Designing a minibinder against a bacterial monooxygenase

A tryptophan on a helix marks one side of this binding site, with charged residues nearby and a glycine-rich loop beyond. The target is an antibiotic biosynthesis monooxygenase from Streptomycetaceae, and the binder has 89 residues. All structures and binding changes here come from a computational model, and none is measured.

Target sequence: MSVQATNTFHTKPGRAGELISTLRRVLPDTLTHGGCEEIRLWRDQDDEDRVVSITRWTTRGDYESYLTWREGTGDTAMFRELLTEDMEVRYYDEVFTAEA

Starting binder: EKPLSEEDKKEFIKLSKELSDLTEKAYEEAKKGNPKEAEKFYKEALKRLIKAIESFKKKIKKGGYDKKFAELILRNLYAYKRYLKEELQ

Predicted complex (target, then binder):
């Protein structure tokens, strides 16, 4: 069963648009990493300075391998320049789904 | 019947870096007001991706990959191709 991973970005005031633009530019290469099933980028409706990437992976290890690669590119340092705190990564199993 | 080999993983990581470098150059040139230069870098990225897609399709035909996993990878590569084509328009 796939793993859903979230990576939460808490941007400096007014910098969420810049983070989103940066992520839109760099995240598509995630598609070339094995195990990536889906990439979605979401912005909090109530906190304009909070952005989350929501990705699905065949295994947690596939996502962790991707994160190690991304860190090696220097991109995460670029993201941190826009953030007030470290990125938070969490992993979820799907426990239920209902579809329309 | 298996996920990517270590050699395949290294190849895709190399491709990812090459595409990332090219699209970053394209973004930088577009930002400078050089749309023709930006287009050149996006076209090179697209060319390398198409070559990688064709190479992987040949490897799939030789066998040894899980069919659903290979289809996932190809779907992702085609999605990235679509992204690059949209940047060129």
């Amino acid at each position: 069963m796939s793993v859903q991973a979230t990576n939460t970005f808490h941007t400096k005031p007014g910098r969420a648009g810049e983070l989103i633009s940066t992520l839109r530019r760099v995240l598509p290469d995630t598609l070339t990493h094995g195990g990536c099933e889906e990439i979605r980028l979401w912005r909090d409706q109530d906190d304009e300075d909070r952005v989350v990437s929501i990705t699905r992976w065949t295994t947690r290890g596939d996502y962790e391998s991707y994160l190690t690669w991304r860190e090696g590119t220097g991109d995460t340092a670029m993201f941190r320049e826009l953030l007030t705190e470290d990125m938070e990564v969490r992993y979820y199993d799907e426990v239920f789904t209902a579809e329309a | 019947e298996k996920p990517l080999s270590e050699e395949d993983k290294k190849e895709f990581i190399k491709l990812s870096k090459e595409l990332s470098d090219l699209t970053e150059k394209a973004y930088e040139e577009a930002k400078k007001g050089n749309p023709k230069e930006a287009e050149k870098f996006y076209k090179e990225a697209l060319k390398r991706l198409i070559k990688a897609i064709e190479s992987f399709k040949k490897k799939i035909k030789k066998g040894g990959y899980d069919k659903k996993f290979a289809e996932l990878i190809l779907r992702n590569l085609y999605a990235y191709k679509r992204y690059l084509k949209e940047e060129l328009q």

The binder meets the target with helices 1 and 3. Mutations always refer to the binder, and each mutant is built on and compared with the baseline, the best design so far.

What does D21E+E28K do, given that neither helix 1 position steadily touches the target? Prediction: computed binding goes down, and the model cannot place the binder reliably. The contacts offer no explanation.

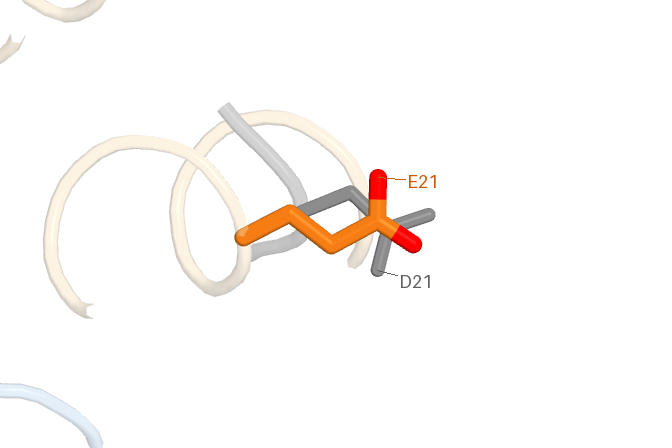
D21E, with no target residue near enough to draw; close-ups show old side chains in gray, new ones in orange and target residues in blue. Only one of the repeated predictions is pictured each time, with dashes for its possible hydrogen bonds; the discussion ignores those that don't recur across predictions.

On helix 3, binder R75 hydrogen-bonds to the backbone of target E37. How does R75Q fare? Prediction: it is inferior by the score, with no dependable pose. Glutamine is shorter and uncharged, and may be a poor substitute in this setting.

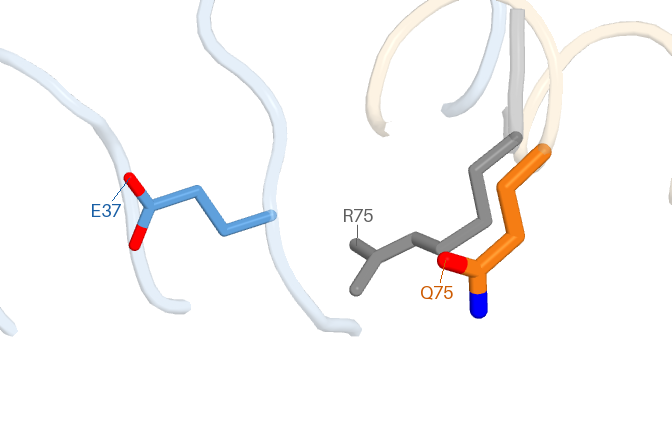
R75Q beside target E37.

Binder E24 forms a salt bridge with target R25, F69 grazes target G35, and N76 lies against target L31 while bonding to the C36 backbone. What follows from E24F+F69W+N76M? Prediction: computed binding falls, and the placement is uncertain. Phenylalanine and methionine cannot reproduce those polar contacts, though no single mutation can be blamed.

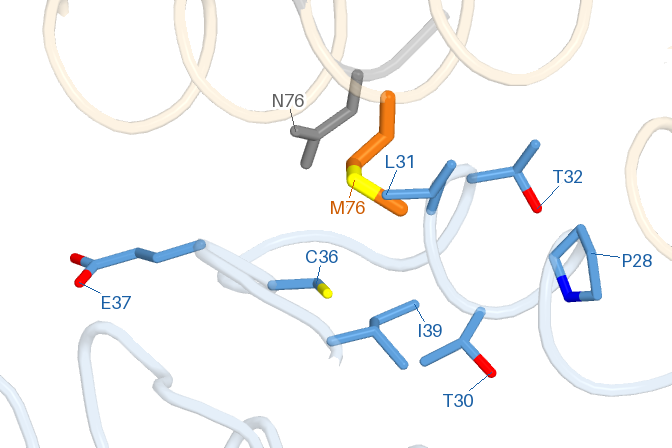
N76M with target P28, L31, T32, C36 and E37.

What about L72Q, at a helix 3 leucine resting on target G35, C36 and E37? Prediction: the mutant scores lower and finds no convincing fit. This patch probably prefers a nonpolar cover to an amide that needs hydrogen-bond partners.

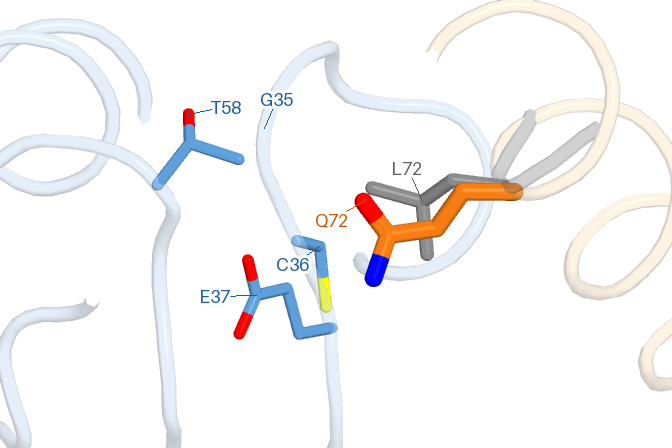
L72Q with target G35, C36, E37 and T58.

Binder L4 sits in a loop with no steady target contact, while E24 pairs with target R25. What does L4F+E24K bring? Prediction: computed binding is about level, so the baseline stays. F4 reaches target G34, and K24 only brushes target R25 and D75. New packing may offset the lost salt bridge.

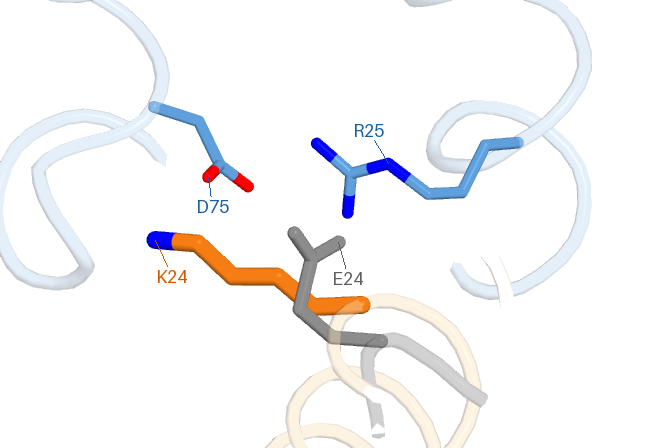
E24K with target R25 and D75.

On helix 1, S16 hydrogen-bonds to target T32 and touches W69. How does S16L+E24K compare, changing both this serine and the partner of target R25? Prediction: computed binding drops, with no trustworthy pose. Since E24K was tolerated in the previous mutant, the suspicion is that leucine crowds position 16.

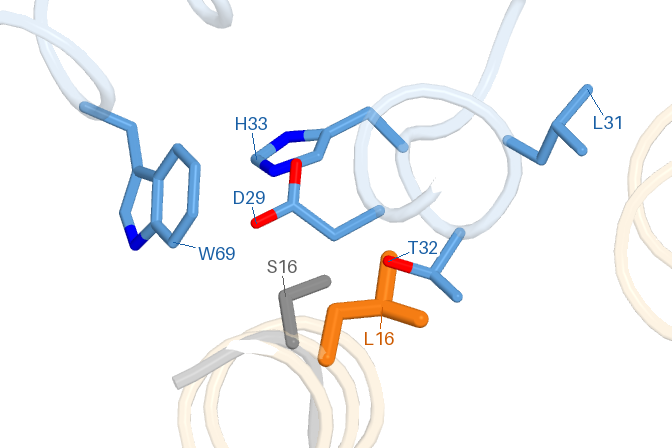
S16L with target D29, L31, T32, H33 and W69.

What happens with Y83L, where the helix 3 tyrosine leans on target P28? Prediction: the score hardly moves, and the baseline stands. The binder shifts, leaving L83 skimming target R24 and L27, while binder F12 reaches T32 and S16 moves toward P28 and D29. The ring seems to influence placement more than predicted strength.

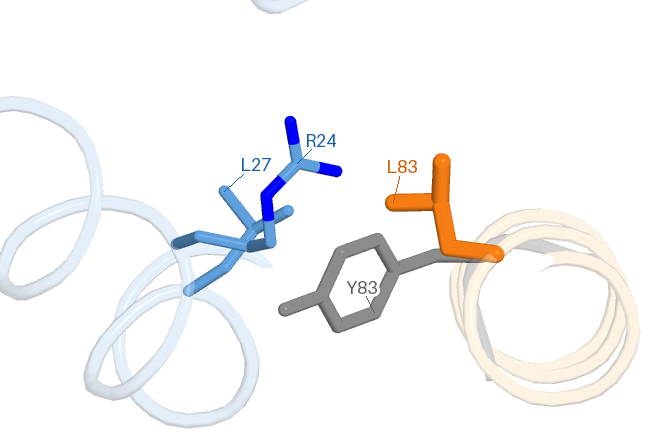
Y83L with target R24 and L27.

Binder T23 has no steady contact, and its neighbor E24 pairs with target R25. What comes of T23K+E24K? Prediction: computed binding goes up sharply, and this becomes the baseline. K23 forms a salt bridge with target D29 and bonds to the R25 backbone. K24 does likewise with target D75 and the T73 backbone. The lysines appear to exploit the site's aspartates. Earlier E24K mutants brought no gain, which points toward K23, though it is never tested alone.

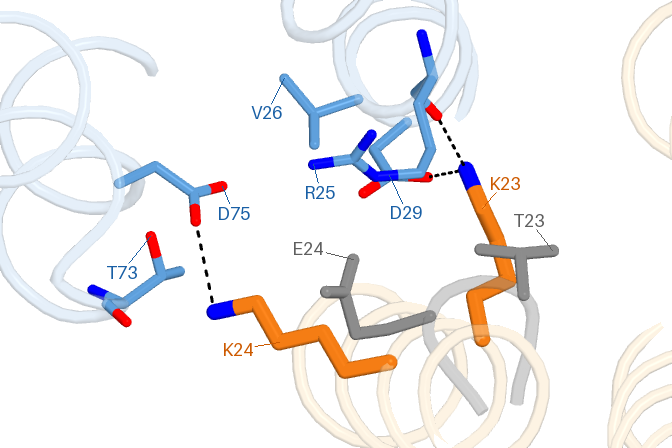
T23K+E24K with target R25, V26, D29, T73 and D75.

With K24 now engaging target D75 and T73, what does K24N do? Prediction: it is inferior by the score. N24 hydrogen-bonds to target R25, but the D75 salt bridge disappears and binder K23 and F69 lose packing. A short, neutral side chain probably gains less from these charged neighbors.

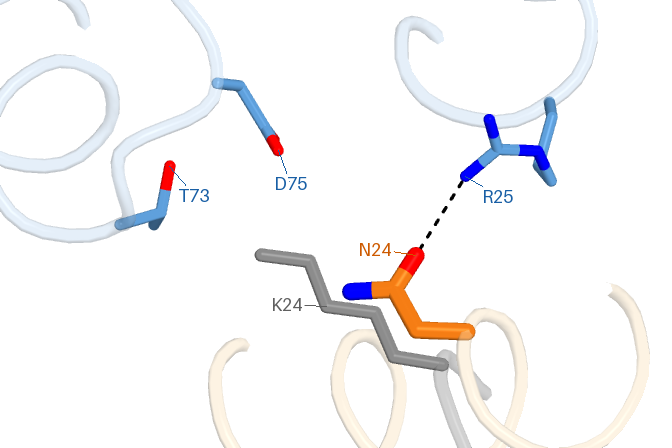
K24N with target R25, T73 and D75.

Binder F69, on helix 3, now rests against target G35 and T58. What is the effect of F69Y? Prediction: computed binding rises, and the mutation is carried forward. The ring keeps its packing and extends to target G34, while Y69 hydrogen-bonds to target D62 and the G35 backbone. The added hydroxyl likely suits this polar rim.

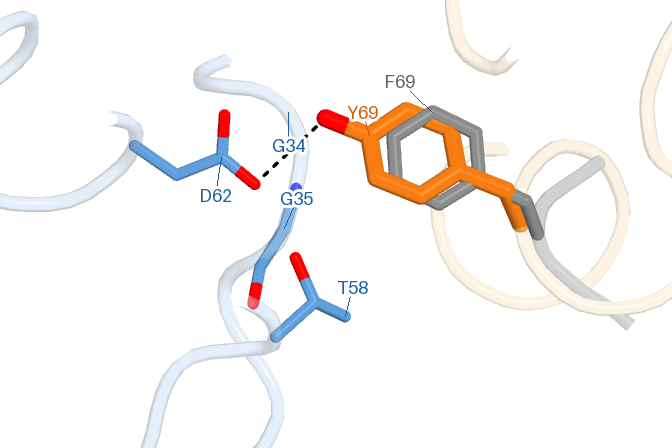
F69Y with target G34, G35, T58 and D62.

Binder I13 grazes target W69, R75 bonds to the E37 backbone, and L77 contacts T32. Where does I13V+R75I+L77A land? Prediction: below the baseline by the score. V13 still grazes the tryptophan, but I75 and A77 have no steady partners. Either loss, or both, could be responsible.

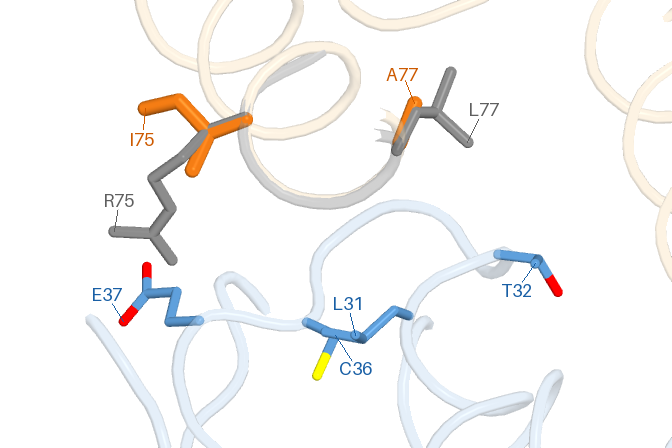
R75I+L77A with target L31, T32, C36 and E37.

Binder S16 bonds to target T32 and H33, S20 touches W69, and K24 pairs with D75. How does S16G+S20K+K24E perform? Prediction: it is superior by the score and becomes the baseline. G16 makes only faint contact. K20 stretches along target W69 and T73 and forms salt bridges with D29 and D75, despite the like charge of R70 nearby. E24 regains target R25. K20 plausibly takes over the aspartate and frees position 24 for the arginine, but the credit is shared.

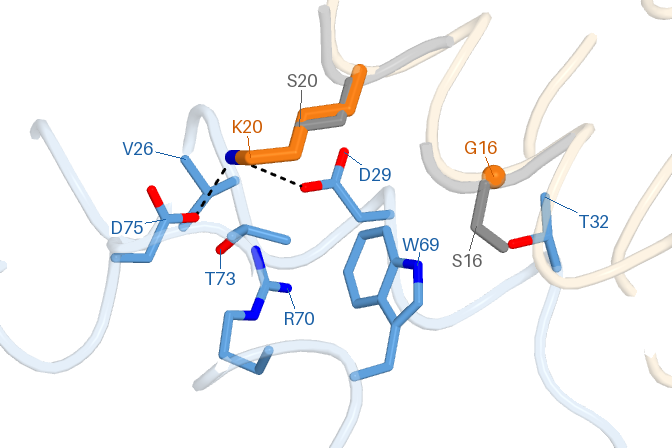
S16G+S20K with target D29, T32, W69, R70, T73 and D75.

What of K20M+R75H, replacing the lysine between target D29 and D75 and the arginine at the E37 backbone? Prediction: computed binding goes down. M20 keeps the packing without the salt bridges, and H75 has no steady contact. This suggests that the charge at 20 matters, although the second mutation clouds the comparison.

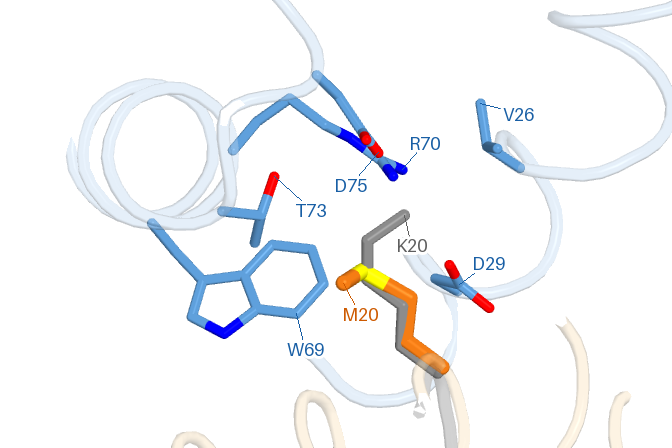
K20M with target V26, D29, W69, R70, T73 and D75.

Binder K23 engages target D29 and the R25 backbone, and R75 still bonds to E37. What does K23R+R75S yield? Prediction: a near tie by the score, leaving the baseline in place. R23 keeps both interactions and adds packing on target P28, while S75 loses contact and binder E24 loses its salt bridge. Either the bond from position 75 is dispensable here, or R23 compensates.

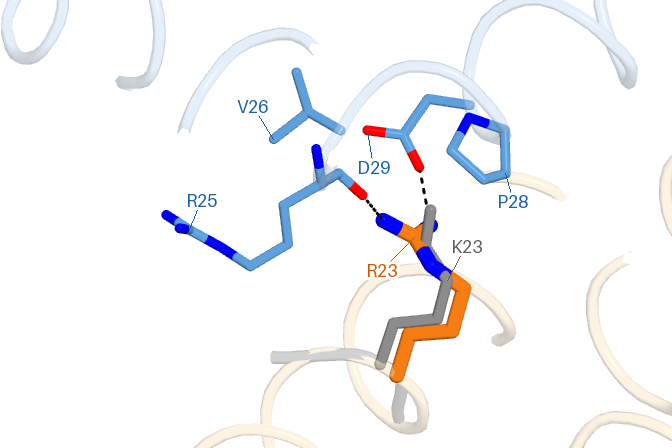
K23R with target R25, V26, P28 and D29.

On helix 1, L19 just reaches target T32 and Y27 lies against R25. What results from L19S+Y27F? Prediction: computed binding improves, and both mutations are kept. S19 has no steady contact, and F27 packs as the tyrosine did. Elsewhere, binder K9 pairs with target D62 and F12 meets H33, while contacts with G34 are lost. The mutated residues' own contacts do not explain the gain.

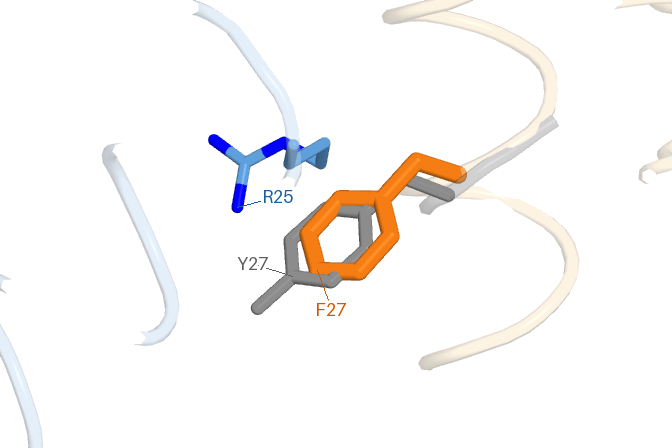
Y27F beside target R25.

How does K23E+N76F fare, altering the partner of target D29 and the asparagine at target L31 and C36? Prediction: computed binding plunges, and no reliable pose emerges. Glutamate would be expected to repel D29, and phenylalanine adds bulk while giving up the bond to C36. Their effects cannot be separated.

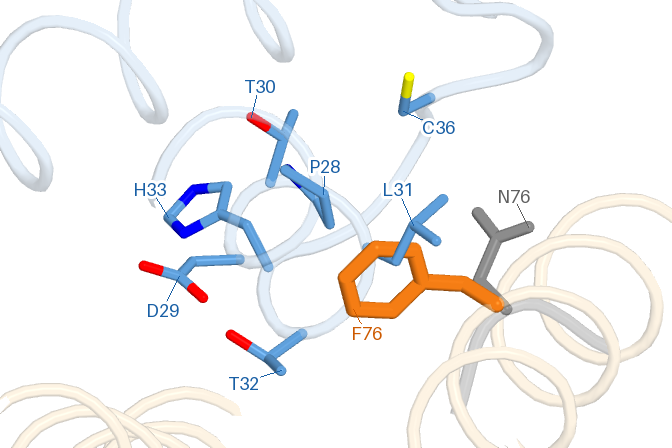
N76F with target P28, D29, L31, T32, H33 and C36.

The best design carries S16G, L19S, S20K, T23K, Y27F and F69Y, with E24 restored. It is far superior to the start by the score, and its predicted interface is confident.

Final binder: EKPLSEEDKKEFIKLGKESKDLKEKAFEEAKKGNPKEAEKFYKEALKRLIKAIESFKKKIKKGGYDKKYAELILRNLYAYKRYLKEELQ

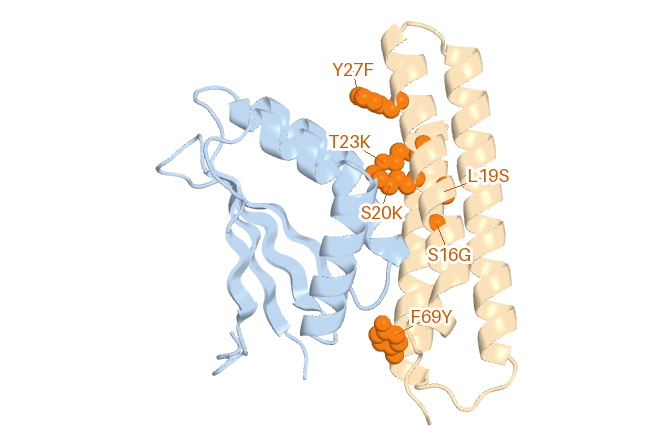
The final complex, with the target pale blue, the binder pale orange and side chains that differ from the start as orange spheres.

On helix 1, the predictions favor long, positive side chains facing target D29 and D75: lysine at 20, which also covers target W69, and lysine or arginine at 23. With those present, they favor glutamate at 24 and phenylalanine at 27 beside target R25, and a small residue at 16.

On helix 3, they favor tyrosine at 69 for target D62, leucine at 72 over target G35 to E37, and asparagine at 76 for the C36 backbone. Binder L77, Y80 and Y83 cover target T32 and P28, though 83 tolerates leucine. Arginine is the safest choice at 75. The predictions argue against glutamine at 72 or 75 and, less firmly because these came in combinations, against bulk at 16, hydrophobic residues at 76, a neutral residue at 20 and an acid at 23.